Side-chain substitutions in a minibinder against UPF0352 protein VT06_04840

The target is UPF0352 protein VT06_04840 from Gammaproteobacteria: MPIVSKYSTEQIENLVNQLLDTLHANHATTELSLMCLGNAVSHVVNSSVPLAQRQTVAGHFSQALTDAVNSKSN

The starting minibinder, which is the first working design: SREEIIEEAAENAQPAYERFAEEVEEIFKEAAKEALAGASEEELEEAFEEVEETVQALTLLLYLYHRVLVLLMLEQNNQ

All structures here are computed, and each binding outcome is judged from the modelled interface rather than measured.

1. What does Leu62Phe do in the binder's second helix? Predicted binding is far weaker, and leucine stays. Leu62 nestles against target Phe61, Ala64 and Leu65, whereas the variant cannot be placed reliably on the target. The rigid ring is probably too bulky for this hydrophobic site.

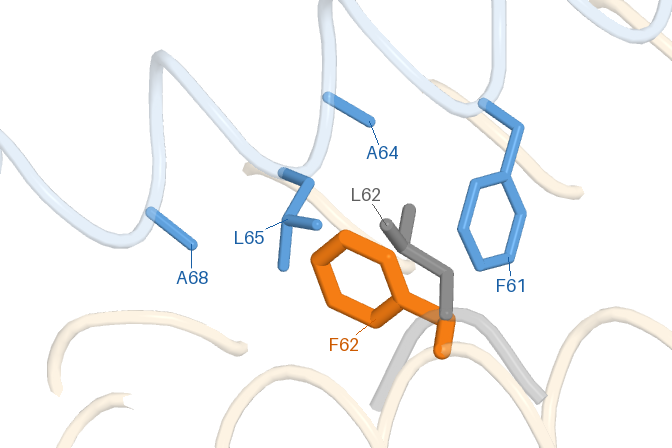
Leu62Phe by target Phe61, Ala64, Leu65 and Ala68, with the old side chain gray, the new one orange and target residues blue. These views use one predicted model apiece and draw its polar contacts as dashes; the text counts only contacts that most of the models share.

2. How does Thr54Ile + Leu64Ala + Tyr65Phe fare in the same helix? Predicted binding is about unchanged, so none is kept. As the binder shifts, Ile54 gains contact with target Ser48, and position 64 trades target Val16 for Leu37. Phe65 lacks the hydroxyl that hydrogen-bonded to the backbone of target Leu34, but retains hydrophobic neighbours. Gains and losses may cancel.

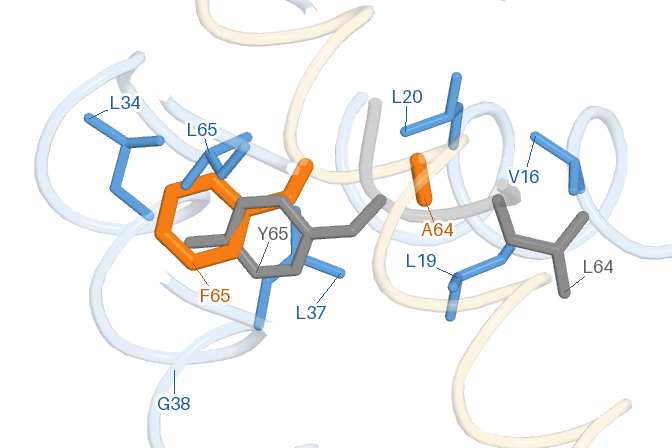
Tyr65Phe and Leu64Ala among target residues including Val16, Leu34, Leu37 and Leu65.

3. What if Thr54Gly removes that side chain altogether? Predicted affinity is much the same, and threonine remains. Thr54 only grazes target Ser48 and glycine makes no lasting contact, suggesting that little depends on this position.

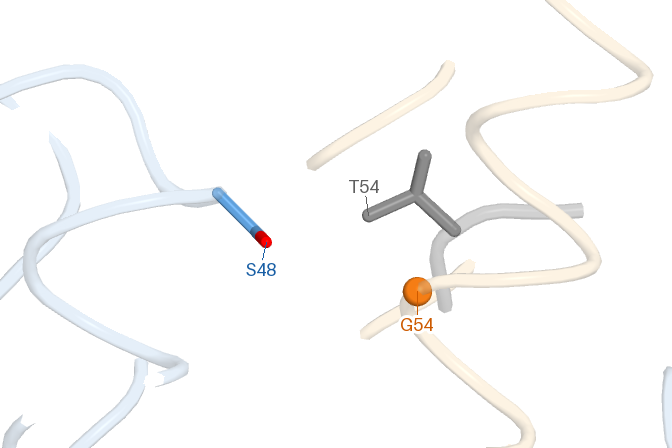
Thr54Gly beside target Ser48.

4. What follows from Phe20Ile in the first helix? It is expected to hurt greatly and is dropped. Phe20 lies against target His60, Phe61 and Ala64, but with isoleucine no dependable binding arrangement emerges. A smaller, branched side chain probably cannot replace the ring's broad face against these aromatic neighbours.

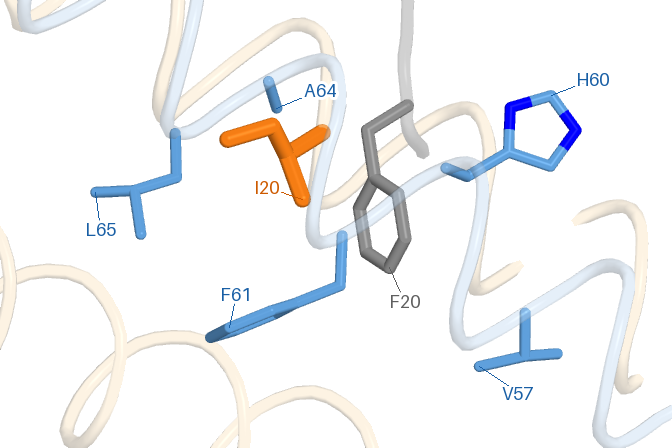
Phe20Ile with target Val57, His60, Phe61, Ala64 and Leu65.

5. Does adding a positive charge to the first helix with Gln14Arg matter? Predicted binding holds level, and the working design stands. Gln14 touches target Pro2, while arginine finds no steady partner, so that contact seems dispensable.

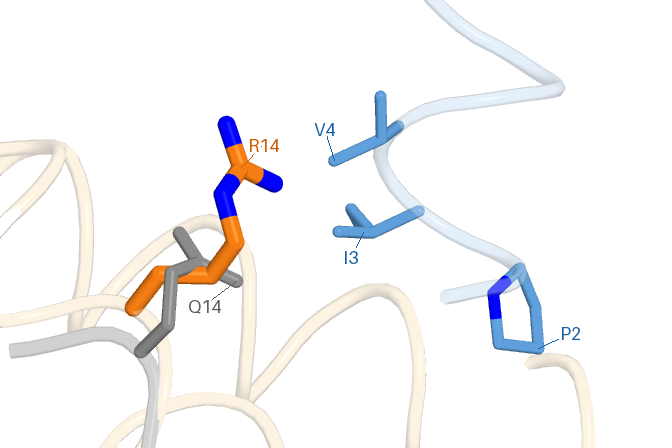
Gln14Arg near target Pro2, Ile3 and Val4.

6. What does Leu71Gln do late in the second helix? Predicted binding is stronger, and the substitution enters the working design. Leu71 rests against target Leu20, whereas glutamine has no persistent contact. Binder Leu61 gains target Val41, but binder Arg67 loses its salt bridge to target Glu13. These contacts do not readily explain the gain.

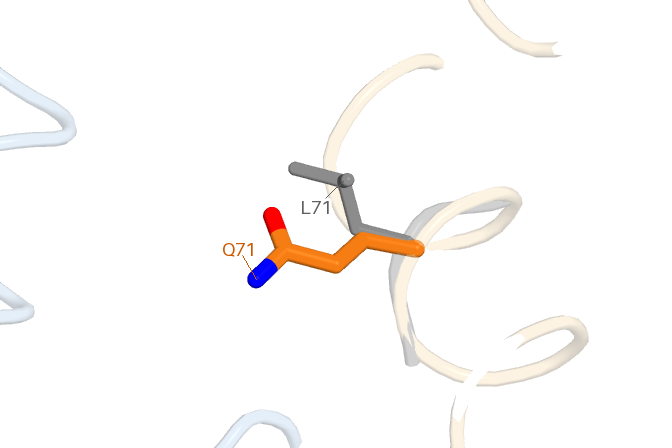
Leu71Gln, with the old binder overlaid on the new pose and no target residue near enough to draw.

7. How does His66Leu, also in the second helix, compare? Predicted affinity is far lower, so histidine stays. His66 hydrogen-bonds to the backbone of target Ala68 and touches Val69. Leucine lies against target Leu65 and Ala68 but cannot form that bond, a likely reason for the drop.

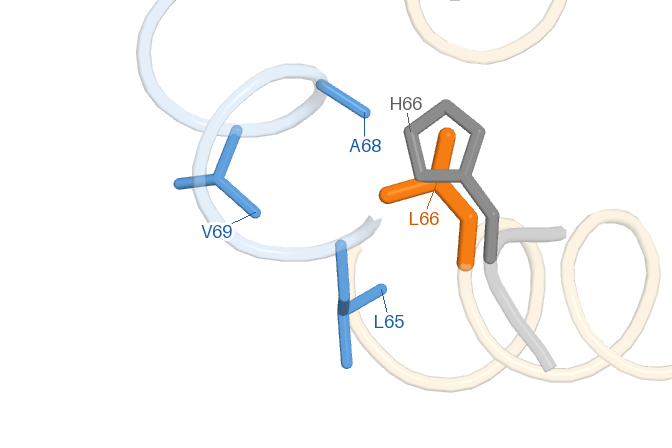
His66Leu beside target Leu65, Ala68 and Val69.

8. What happens with Leu60Tyr, midway along that helix? Predicted binding is reduced, and tyrosine is set aside. Leu60 only brushes target Ile12 and Val16, while the ring presses against Ile12 and Leu15. Binder His66 also loses target Val69, so the added bulk may disturb how the helix sits.

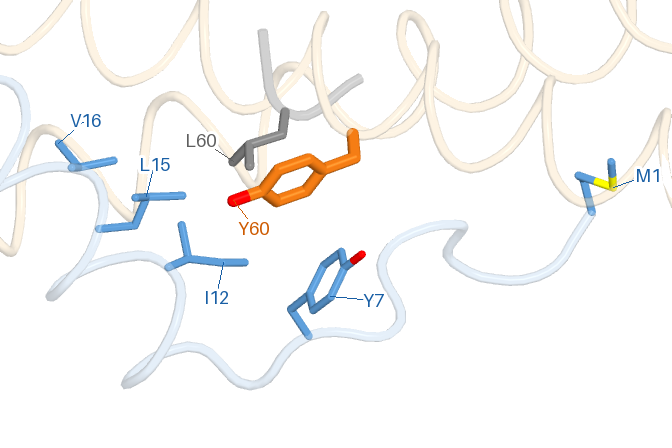
Leu60Tyr with target Met1, Tyr7, Ile12, Leu15 and Val16.

9. And Leu60Val at the same position? Predicted binding is improved, and valine is carried forward. Like leucine, it just skims target Ile12 and Val16. Elsewhere, binder Gln56 gains target Tyr7 and binder Leu72 gains target Leu34, suggesting that a shorter side chain lets the helix settle better.

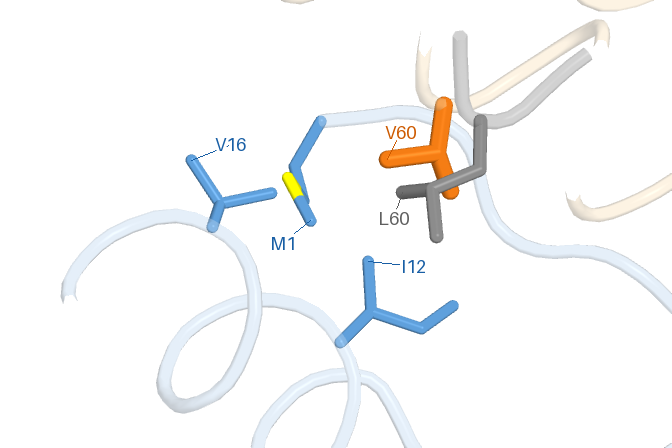
Leu60Val near target Met1, Ile12 and Val16.

10. What comes of Ala13Leu + Leu62His + Leu72Gln, spanning both helices? Predicted binding is much weaker, and all are discarded. Beforehand, binder Ala13 meets target Ala68 and Ser71, Leu62 meets target Phe61, Ala64 and Leu65, and Leu72 meets target Thr30 and Leu34. Afterwards, the binder's placement is uncertain. Crowding at position 13 or polar groups at hydrophobic sites could be responsible, but the effects cannot be separated.

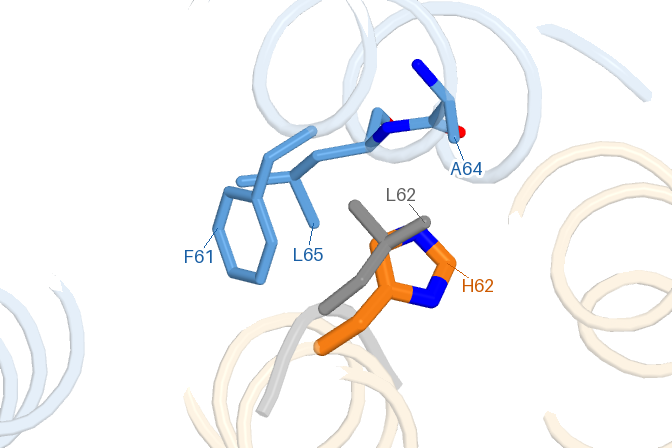
Leu62His with target Phe61, Ala64 and Leu65.

11. What is the effect of Tyr63Met in the second helix? Predicted affinity is higher, and Met63 joins the working design. Tyrosine contacts target Met1, Pro2 and Val16, while methionine contacts Ile12 and Val16. Its flexible chain may suit the hydrophobic face of this target helix better than a ring does.

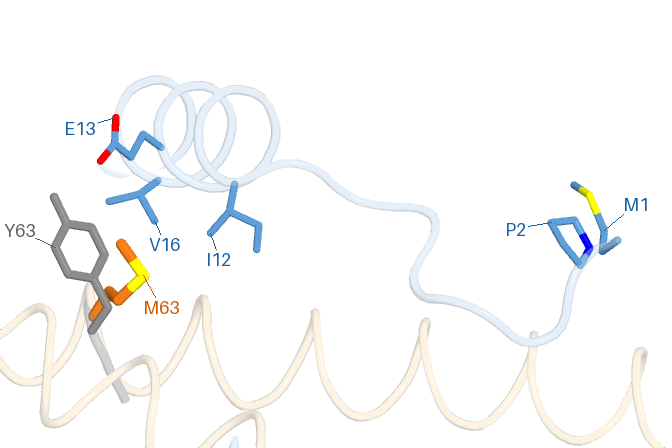
Tyr63Met among target Met1, Pro2, Ile12, Glu13 and Val16.

12. How does Gln14Arg behave in this working design? Predicted binding is essentially unchanged, and glutamine stays. Arginine turns a glancing contact with target Glu13 into a salt bridge. The cost of drawing charged groups away from water may offset their attraction.

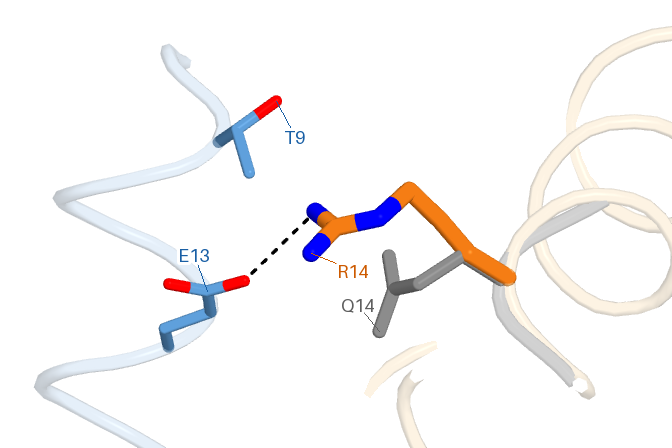
Gln14Arg near target Thr9 and Glu13.

13. What about Val60Met? It is expected to hurt, so valine is retained. Both side chains touch target Leu15, but with Met60, binder Met63 loses target Val16. Together with the leucine and tyrosine results, this suggests that position 60 suits a compact residue.

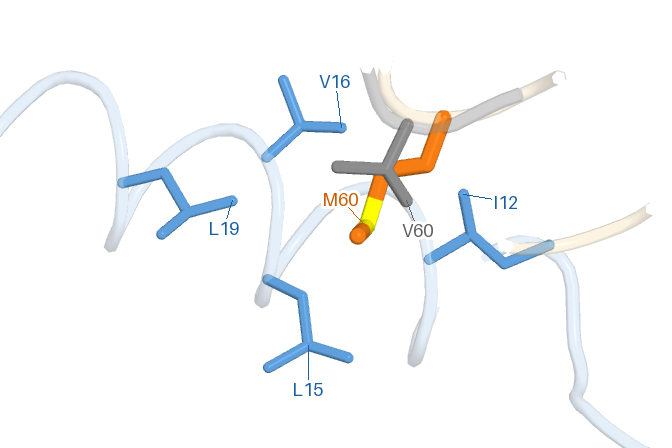
Val60Met with target Ile12, Leu15, Val16 and Leu19.

14. What does Gln56Met do one helical turn earlier? Predicted binding is stronger, and the working design takes it up. Glutamine contacts target Tyr7, while methionine also reaches Ile12 and Leu15. A nonpolar chain plausibly covers this hydrophobic patch better than an amide.

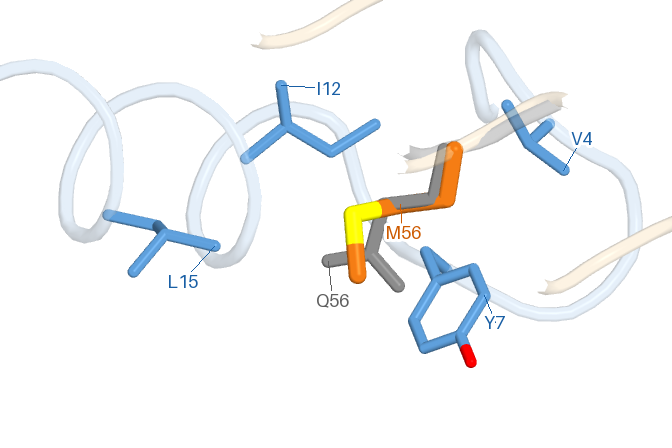
Gln56Met among target Val4, Tyr7, Ile12 and Leu15.

15. How does Leu62Phe fare in the present background? Predicted affinity is lower, and leucine stays. This time the ring is modelled against the same target residues as leucine: Phe61, Ala64 and Leu65. However, binder Val24 loses target His60 and binder His66 loses target Val69, consistent with extra bulk displacing its neighbours.

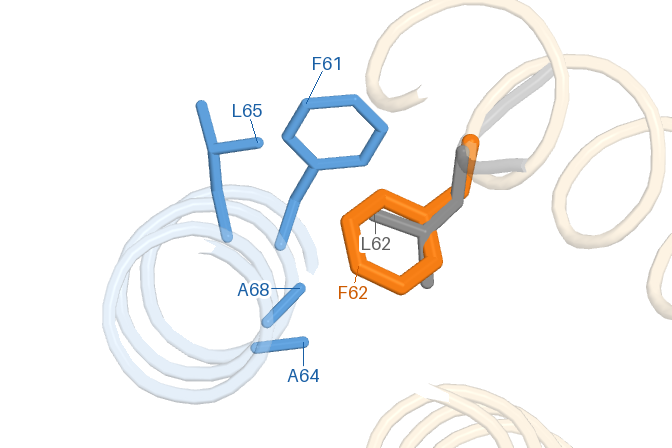
Leu62Phe beside target Phe61, Ala64, Leu65 and Ala68.

16. With binder Met56 in place, what does Gln14Arg do? Predicted binding stays about the same, and arginine is not adopted. A salt bridge replaces glutamine's hydrogen bond to target Glu13, apparently an even exchange.

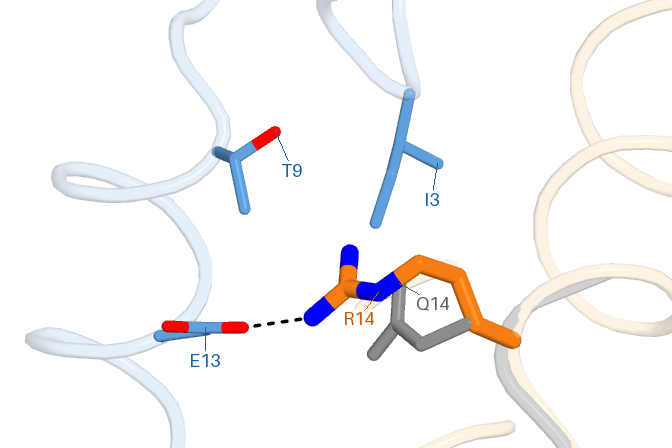
Gln14Arg with target Ile3, Thr9 and Glu13.

17. What results from Phe28Leu + Ala57Ile + Leu64Ala? The combination is expected to help and is kept. In the first helix, position 28 retains target Val49 and trades Val57 for Gln53. In the second, Ile57 sits against target Val44, which alanine scarcely reached. Ala64 keeps target Leu20 and Leu37 but gives up Val16 and Leu19. Redistributing hydrophobic bulk may improve the fit, though no single substitution can be credited.

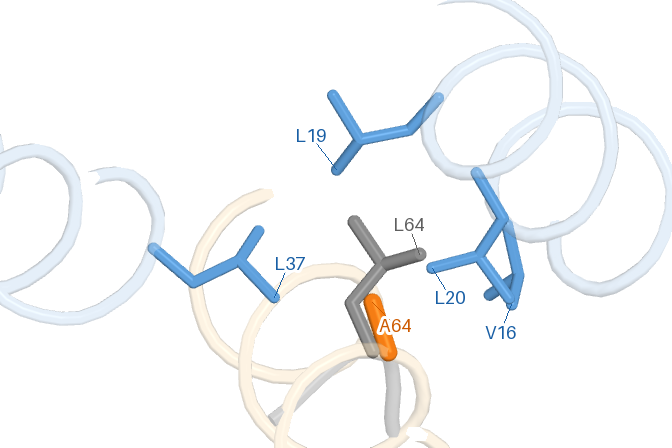
Leu64Ala with target Val16, Leu19, Leu20 and Leu37.

The best design overall comes from trial 17 and carries Phe28Leu + Gln56Met + Ala57Ile + Leu60Val + Tyr63Met + Leu64Ala + Leu71Gln. Its predicted binding is far stronger than that of the start, and its interface is modelled with confidence.

Its sequence: SREEIIEEAAENAQPAYERFAEEVEEILKEAAKEALAGASEEELEEAFEEVEETVMILTVLLMAYHRVLVQLMLEQNNQ

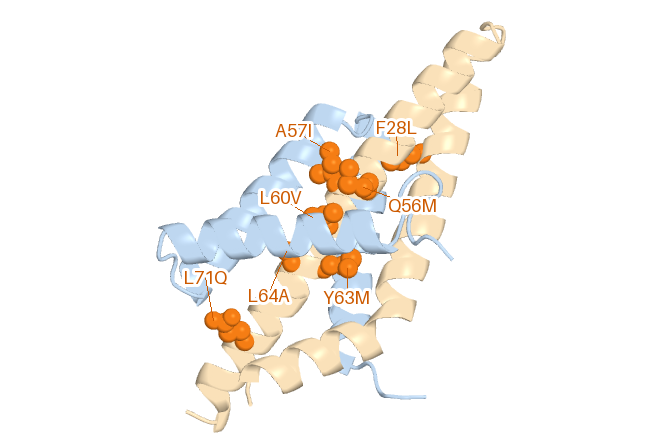
The final complex, with the target pale blue, the binder pale orange and side chains that differ from the start as orange spheres.

For this target, the predictions favor a largely hydrophobic face, spread over two helices, with carefully sized side chains. Binder positions 20, 62 and 66 appear to anchor it. They call for an aromatic ring at 20 against target His60 and Phe61, leucine at 62 against target Phe61, Ala64 and Leu65, and histidine at 66 beside target Ala68, although its backbone hydrogen bond is not seen in the final model.

Facing target Ile12, Leu15 and Val16, the predictions favor flexible methionines at binder positions 56 and 63, with a compact valine at 60 between them. They also favor binder Gln71, for unclear reasons, and Leu28, Ile57 and Ala64 as a set. Binder positions 14 and 54 seem indifferent to the substitutions tried, even when arginine at 14 adds a salt bridge.

The binder substitutions to avoid, on these predictions, are isoleucine at 20, phenylalanine at 62, leucine at 66, long or bulky side chains at 60, and the combination Ala13Leu + Leu62His + Leu72Gln.